The target is a RelE/ParE family toxin from a type II toxin-antitoxin system of the Vibrio harveyi group. Its binding site spans an exposed strand edge, neighbouring helices and a sheet face where hydrophobic patches lie among charged side chains.

Target sequence: MENQKYQLAFDEAFVKDLKKLQKQQAKLIINYLKGVAQLNDAKSRGKAMRYSKVGLWRYRVGDYRIICDIQENNMLVLVLAVGHRSSIYI

The starting design is an 89-residue minibinder with four helices and a short strand: DEEEEEDEDDESFFKKYFKNIKVLPSNGGEYVLKRLKDRDELEKFKREVYREIKELERRIANGEDTDEAQVQLRVAKRIYIVLKKKLAQ

Computed backbone of the complex, before any changes:
């Protein structure tokens, strides 16, 4: 059991995104997010989205972009979506 | 452990990696918005999200940062739908 600073939660839409990826890529993304949840400040990585007043944050894992809601008052990292850097067809 | 060896069983794979992680209903926008209790704040945020959606759509149409913009647009649209519902209540 890890001593996490943040609780990590996944939105069902993010889970659907993950299931479309190769397992190796999904594993890398999940492990990255677990690492974010162990940080003293989840916002020390990634970048704020333009309407970041509500805690929306974006992270990069390889060619993937991940959108999270960082709720500091609840010590929660809620993962909302992931997409490939070049999603032309998608 | 260079190579992934457990890549076939979707159910087992996600069970393993999700056991310590709560999976929430496809209402991510609602969870984002729980912190906004004031109707004035919700209305202001709704306008901000609308402007962002329009900007993201312009970027995509112009071929600017389309990969990042598309991910952001999906999230922004989901949040906007929830904002409309909350403000209609």
């Amino acid at each position: 059991m890890e001593n996490q600073k943040y609780q990590l939660a996944f939105d069902e839409a993010f889970v659907k995104d993950l299931k479309k990826l190769q397992k190796q890529q999904a594993k890398l993304i999940i492990n990255y997010l677990k690492g974010v949840a162990q940080l003293n400040d989840a916002k020390s990585r990634g970048k704020a989205m333009r309407y970041s007043k509500v805690g929306l944050w974006r992270y990069r894992v390889g060619d993937y972009r991940i959108i999270c809601d960082i709720q500091e008052n609840n010590m929660l990292v809620l993962v909302l979506a992931v997409g490939h850097r070049s999603s032309i067809y998608i | 452990d260079e190579e992934e060896e457990e890549d076939e069983d979707d159910e087992s794979f996600f069970k393993k990696y999700f056991k310590n992680i709560k999976v929430l209903p496809s209402n991510g926008g609602e969870y984002v918005l729980k912190r906004l209790k004031d109707r004035d704040e919700l209305e202001k945020f709704k306008r901000e999200v609308y402007r962002e959606i329009k900007e993201l759509e312009r970027r995509i149409a112009n071929g600017e940062d389309t990969d990042e913009a598309q991910v952001q647009l999906r999230v922004a649209k989901r949040i906007y739908i929830v904002l409309k519902k909350k403000l209609a209540q």

Every structure and outcome described here is computed, and nothing said about binding has been measured. Each variant is made from the running best and compared with it, and its substitutions carry forward only if it ranks higher. Residues belong to the binder unless marked as the target's.

What happens with L24F in the strand and E52I in helix 3?

Result: The variant ranks lower. Leu24 originally rests on target Ala9, and Glu52 lies against target Arg50 and Tyr51. The variant cannot be placed reliably on the target, so crowding by phenylalanine and loss of an acid near arginine are only possible explanations.

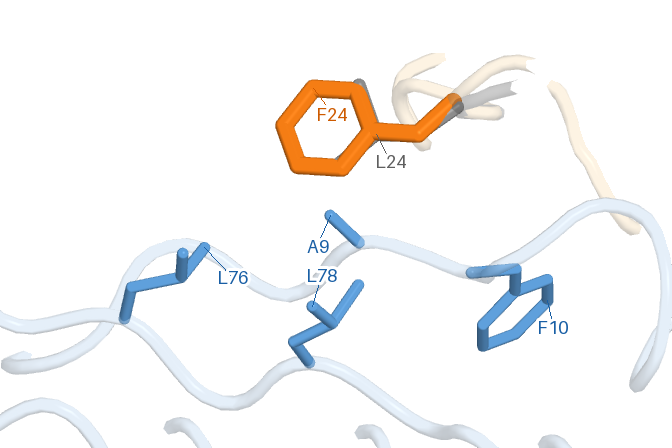
L24F is shown with target Ala9, Phe10, Leu76 and Leu78, with the old side chain gray, the new one orange and target residues blue. Each close-up shows one of several predicted models, with close polar atoms joined by dashes; only those that persist from model to model count as bonds in the text.

How do I21A, K22I and S26N fare, in and around the strand?

Result: Together they rank lower. The smaller Ala21 keeps target Phe10 but loses target Leu8 and Ala9. Ile22 adds packing against target Gln7 and Ala9, while Asn26 has no lasting partner. With gains and losses mixed, no single substitution can be blamed.

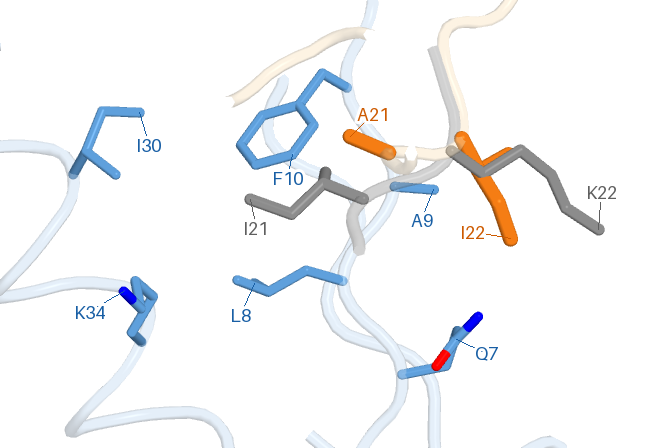
K22I and I21A appear beside target Gln7, Leu8, Ala9 and Phe10.

What follows from Y31L in helix 2 and E55F in helix 3?

Result: This variant ranks higher and becomes the running best. Leu31 retains contact with target Leu78, though its backbone hydrogen bond to target Gln71 goes. Phe55 lies against target Arg50, which Glu55 only grazed. An aromatic ring suits arginine's flat charged group and may contribute to the gain.

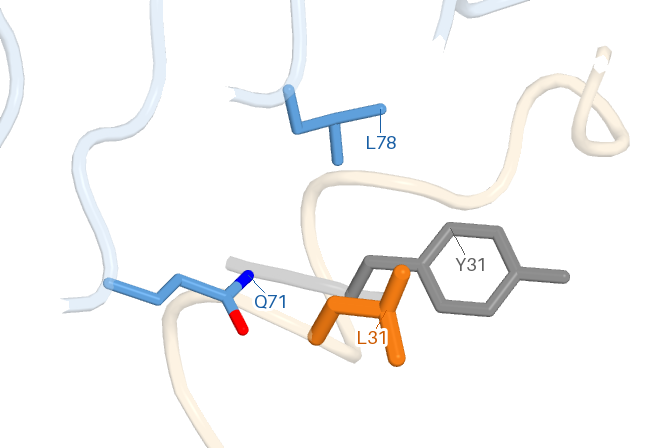
Y31L is drawn with target Gln71 and Leu78.

Do F13S, L24K, N27L and K44L change the ranking?

Result: It stays about level. Ser13 gives up phenylalanine's contacts with the target helix around Lys23, while Lys24 preserves the strand pairing. Leu27 reaches target Asp11 and Leu80, and Leu44 removes a positive charge near target Lys53. These effects may cancel.

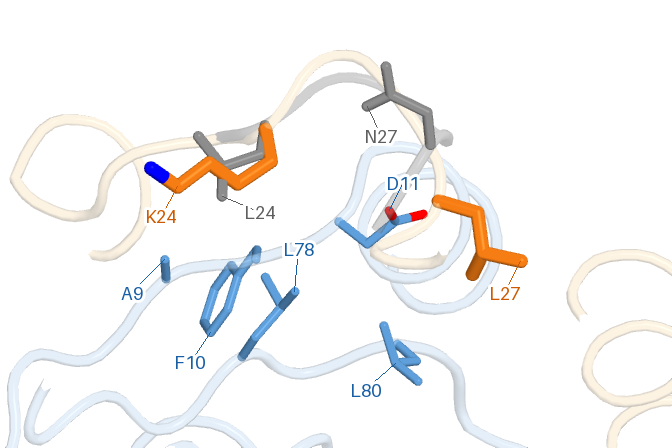
L24K and N27L appear with target Ala9, Phe10, Asp11 and Leu80.

What about D9S, K22I, F45Y and V71L?

Result: The combination ranks lower. Ile22 extends the backbone pairing to target Leu8, and Leu71 in helix 4 covers more of the target sheet. However, Tyr45 in helix 3 loses phenylalanine's contact with target Tyr51, as does nearby Val49, and Ser9 loses a faint contact with target Lys23. Disturbed helix 3 packing may outweigh the additions.

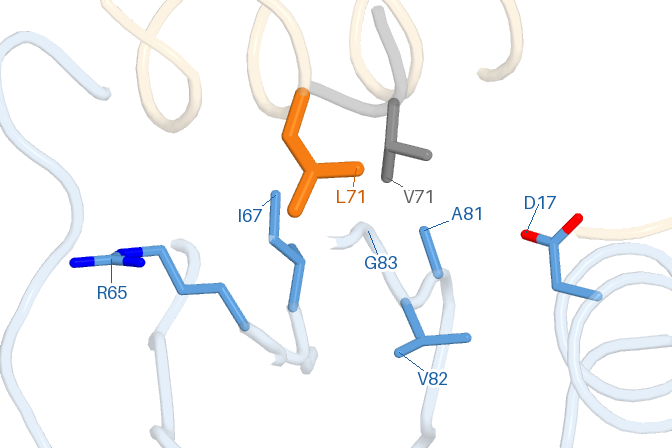
V71L is shown among target Arg65, Ile67, Ala81, Val82 and Gly83.

How does the design respond to E4F, I21M and F55E?

Result: It ranks lower. Position 4 has no stable target partner either way. Met21 trades target Leu8 and Ala9 for target Ile30, and restoring Glu55 removes the packing against target Arg50. This fits a useful role for Phe55 without isolating it.

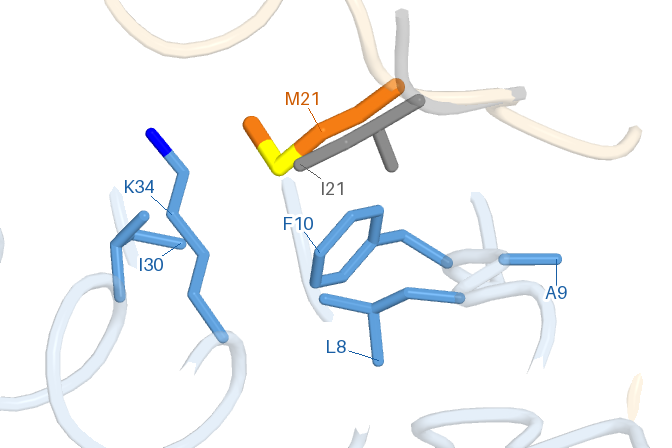
I21M is drawn beside target Leu8, Ala9, Phe10 and Ile30.

Where do K22E, E52D and F55M leave the design?

Result: It ranks far lower. Previously, Lys22 pairs its backbone with target Phe10, while Glu52 forms a salt bridge with target Arg50 and Phe55 leans on that same arginine. A shorter acid and a missing ring could undermine this patch, but the variant's placement is too uncertain to tell.

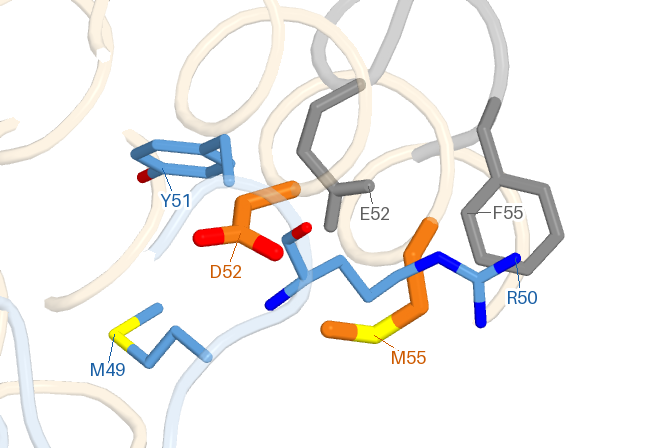
E52D and F55M are overlaid on the earlier design's pose, near target Met49, Arg50 and Tyr51.

What do Y17L, L24I, V71L and Q72E do together?

Result: They rank higher, and all carry forward. Valine at 71 reaches target Ala81 and Val82; the longer leucine adds target Arg65, Ile67 and Gly83. Glu72 keeps glutamine's packing and gains a salt bridge to target Arg58. Leu17 adds target Ala26, and Ile24 maintains the strand pairing. Better filling and charge matching along helix 4 are plausible causes, although V71L has also appeared in a lower-ranking variant.

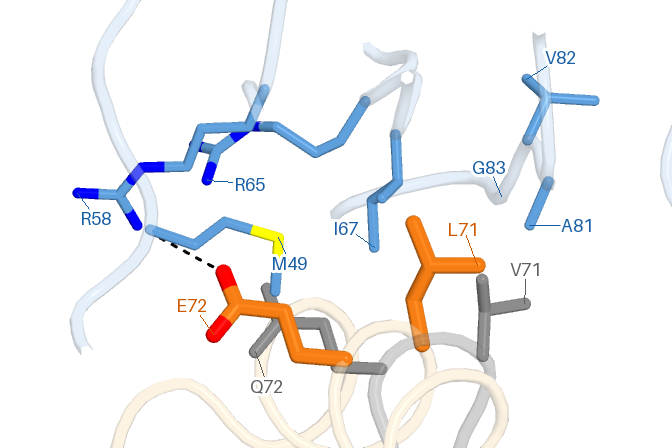
V71L and Q72E appear with target Met49, Arg58, Arg65, Ile67 and Ala81.

What is the effect of F14Y, K22I and L36R?

Result: This set ranks lower. Tyr14 in helix 1 keeps target Lys19 but loses target Leu18, and Ile22 contributes only backbone pairing. Arg36 merely brushes target Val54, where leucine sat snugly, and Val32 loses that contact too. A charged side chain may be a poor cover for this hydrophobic spot.

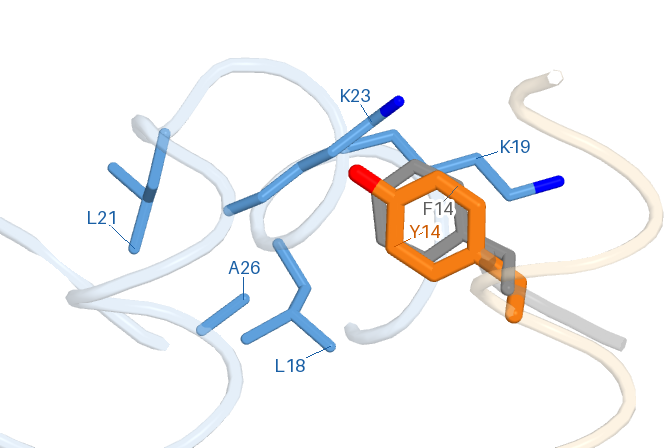
F14Y is shown near target Leu18, Lys19 and Lys23.

How do F13L, R35K, E72F and R74E compare with the running best?

Result: They rank lower. Leu13 still meets target Lys23, but the other substitutions remove salt bridges: position 35 with target Asp69, 72 with target Arg58, and 74 with target Asp17. Glu74 also puts a negative charge beside that aspartate. Poorer charge matching is a likely explanation.

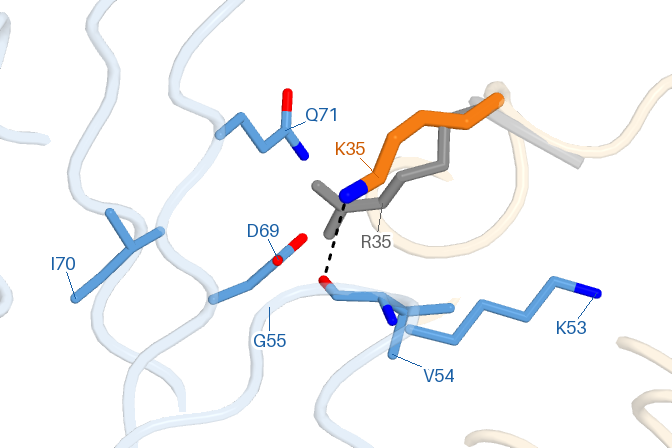
R35K is drawn with target Val54, Asp69 and Gln71.

What comes of K44A, L71E and A76D?

Result: The variant ranks far lower. Its position on the target is unresolved. Leu71 previously fills the patch around target Ile67 and Ala81, and Ala76 touches target Tyr51. Burying acids there would probably cost more than is gained by removing Lys44 from beside target Lys53.

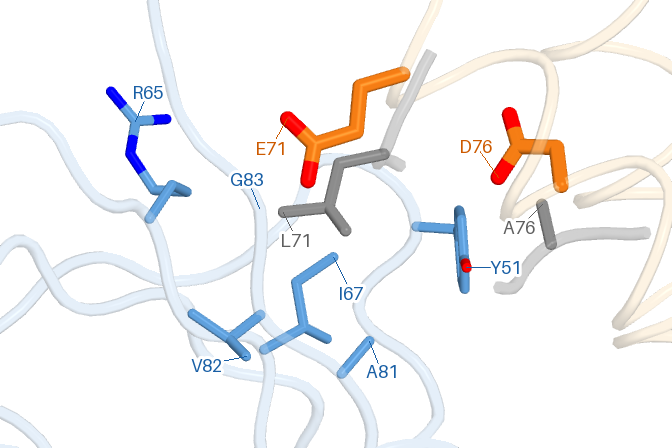
L71E and A76D are overlaid on the earlier design's pose, with target Tyr51, Arg65, Ile67 and Ala81.

How does a variant with I21A, E48F and D67G do?

Result: It ranks higher and takes over as the running best. Phe48 in helix 3 settles against target Arg50 and Tyr51, whereas glutamate made only glancing contacts. Gly67 exchanges aspartate's contacts with target Arg85 and Ser86 for a backbone hydrogen bond to that arginine. Ala21 still reaches target Leu8 and Phe10. The aromatic packing may help, though its share is not isolated.

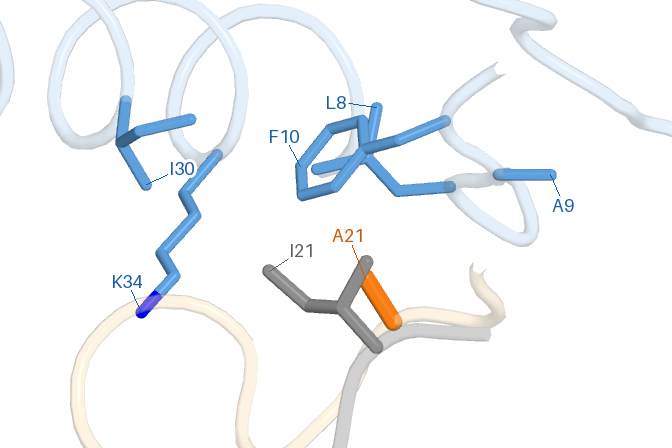
I21A appears beside target Leu8, Ala9 and Phe10.

What happens when P25R, L31T and I79W are combined?

Result: The design ranks far lower. Arg25 gains a salt bridge to target Glu12 and Trp79 meets target Leu56, but the small, polar Thr31 nearly loses target Leu78, and Val32 leaves target Leu80. Loosened helix 2 packing or the loss of proline's rigidity may matter; the contacts alone do not explain so large a drop.

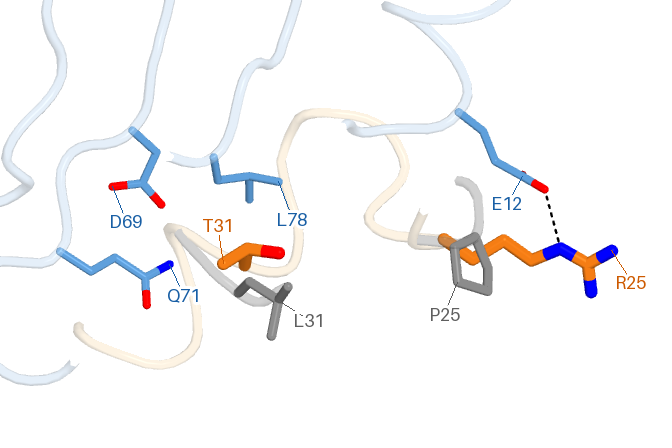
L31T and P25R are shown with target Glu12, Asp69, Gln71 and Leu78.

Where do D10S, N20Q and F48Y rank?

Result: They rank lower. Ser10 loses the salt bridge to target Lys23, and Gln20 finds no regular partner. Tyr48 contacts target Lys53 in place of target Arg50 and Tyr51, suggesting that the added hydroxyl may not fit where phenylalanine sits.

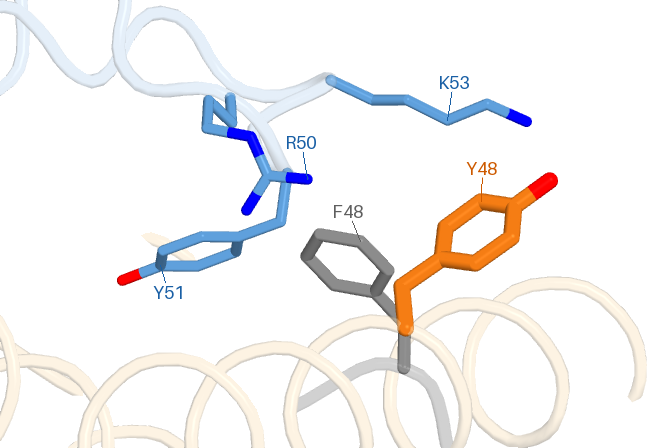
F48Y is drawn among target Arg50, Tyr51 and Lys53.

What do F14Y, K22I and S26T bring?

Result: The variant ranks higher, making it the running best. Ile22 keeps the backbone pairing and adds packing against target Gln7 and Ala9, and Asn20 gains a backbone hydrogen bond to that glutamine. Tyr14 loses target Leu18, and Thr26 loses serine's hydrogen bonding to target Glu12. Beta-branched isoleucine suits strands, but K22I also occurs in lower-ranking variants, so any benefit seems to depend on the accompanying residues.

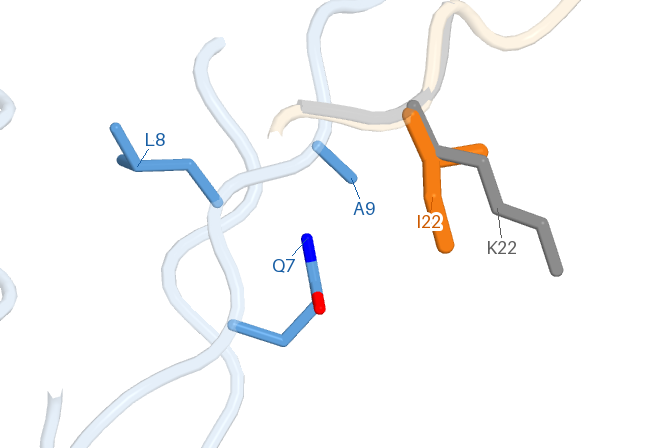
K22I appears with target Gln7, Leu8 and Ala9.

How do F18L, L36G, F48N and R74S affect the design?

Result: It ranks far lower. Every side chain shrinks. Binder Leu18 no longer reaches target Leu18, Gly36 loses a light contact with target Val54, Asn48 gives up the packing against target Arg50 and Tyr51, and Ser74 cannot form the salt bridge to target Asp17. These scattered losses probably add up.

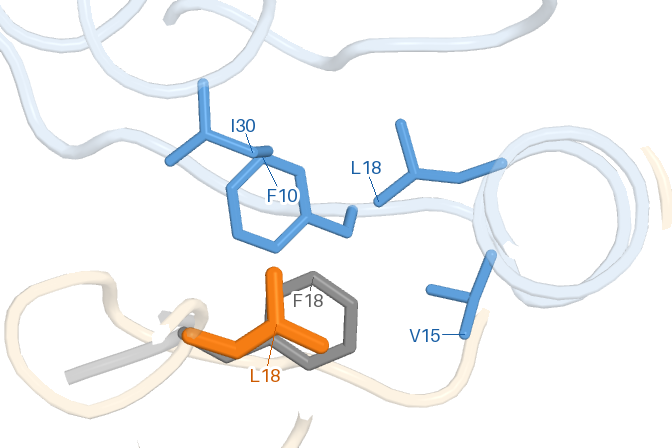
F18L is shown with target Phe10, Val15, Leu18 and Ile30.

What about F13L, L17H, G28L and V75D?

Result: This combination ranks far lower. No dependable arrangement of the complex emerges. Beforehand, Phe13 and Leu17 lie along the target helix around Lys27, Gly28 hydrogen bonds through its backbone to target Asp11, and Val75 covers target Ile67 and Leu80. An acid on that hydrophobic surface is a plausible problem, as are polarity at 17 and bulk at 28.

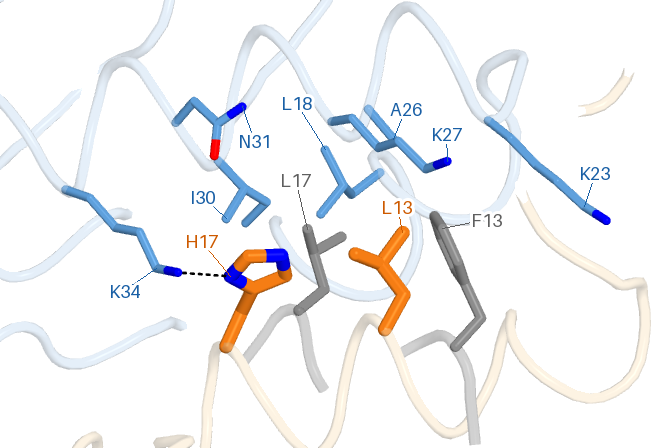
L17H and F13L appear near target Lys23, Ala26, Lys27 and Ile30.

Do K16R and T66V make a difference?

Result: The ranking is essentially unchanged. Lys16 only skims target Lys34, as Thr66 does target Ser87, and neither replacement holds a contact. These peripheral side chains seem to contribute little.

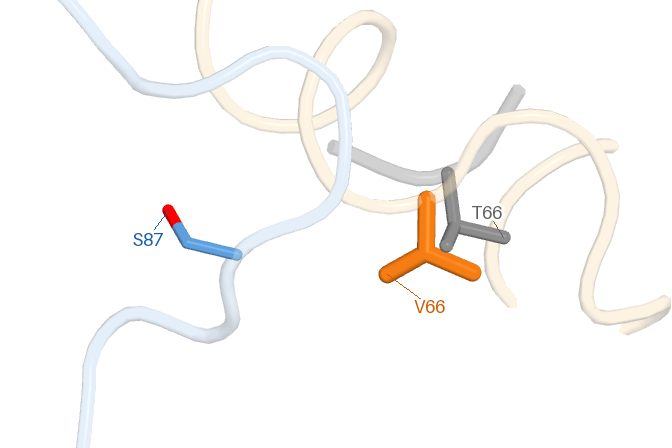
T66V is drawn beside target Ser87.

How do the loop substitutions T26N and R35K fare?

Result: They rank about the same as the running best. Asn26 gains a backbone hydrogen bond to target Glu12, while Lys35 loses arginine's salt bridge to target Asp69 and most of its contact with target Val54. Either the changes offset each other or Arg35 matters less than its contacts suggest.

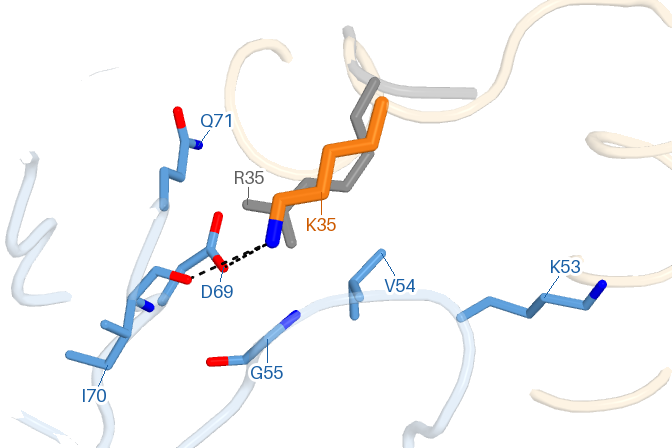
R35K appears with target Lys53, Val54, Gly55 and Asp69.

The overall best is the variant that adds F14Y, K22I and S26T, having inherited Y17L, I21A, L24I, Y31L, E48F, E55F, D67G, V71L and Q72E. It ranks far higher than the starting design, and its interface is predicted with confidence.

Final sequence: DEEEEEDEDDESFYKKLFKNAIVIPTNGGELVLKRLKDRDELEKFKRFVYREIKFLERRIANGEDTGEAQLELRVAKRIYIVLKKKLAQ

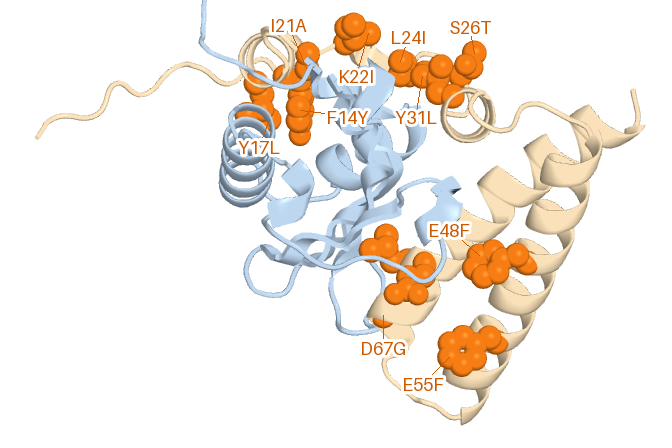
The whole final complex shows the target in pale blue and the binder in pale orange, with side chains that differ from the start as orange spheres.

Because substitutions come in groups, preferences at individual positions remain inferences. The predictions favor a short strand whose backbone pairs with target Leu8, Phe10 and Glu12, with Ile22 and Ile24 adding packing. Around it, they favor hydrophobic cover: Leu17 and a bulky Phe18 against the target's helices, Leu31 and Val32 over target Leu78 and Leu80, and Leu71 and Val75 around target Ile67. On helix 3, they favor phenylalanines at 45, 48 and possibly 55, with Glu52, near target Arg50 and Tyr51.

The favored charges complement the target's: Asp10 faces target Lys23, Glu68 and Glu72 face target Arg58, and Arg74 and Arg78 face target Asp17 and Asp11, respectively. Positions 16 and 66 appear tolerant. The predictions disfavor variants that put acids at 71, 74, 75 or 76, small polar residues at 31 or 48, or tyrosine in place of phenylalanine at 45 or 48.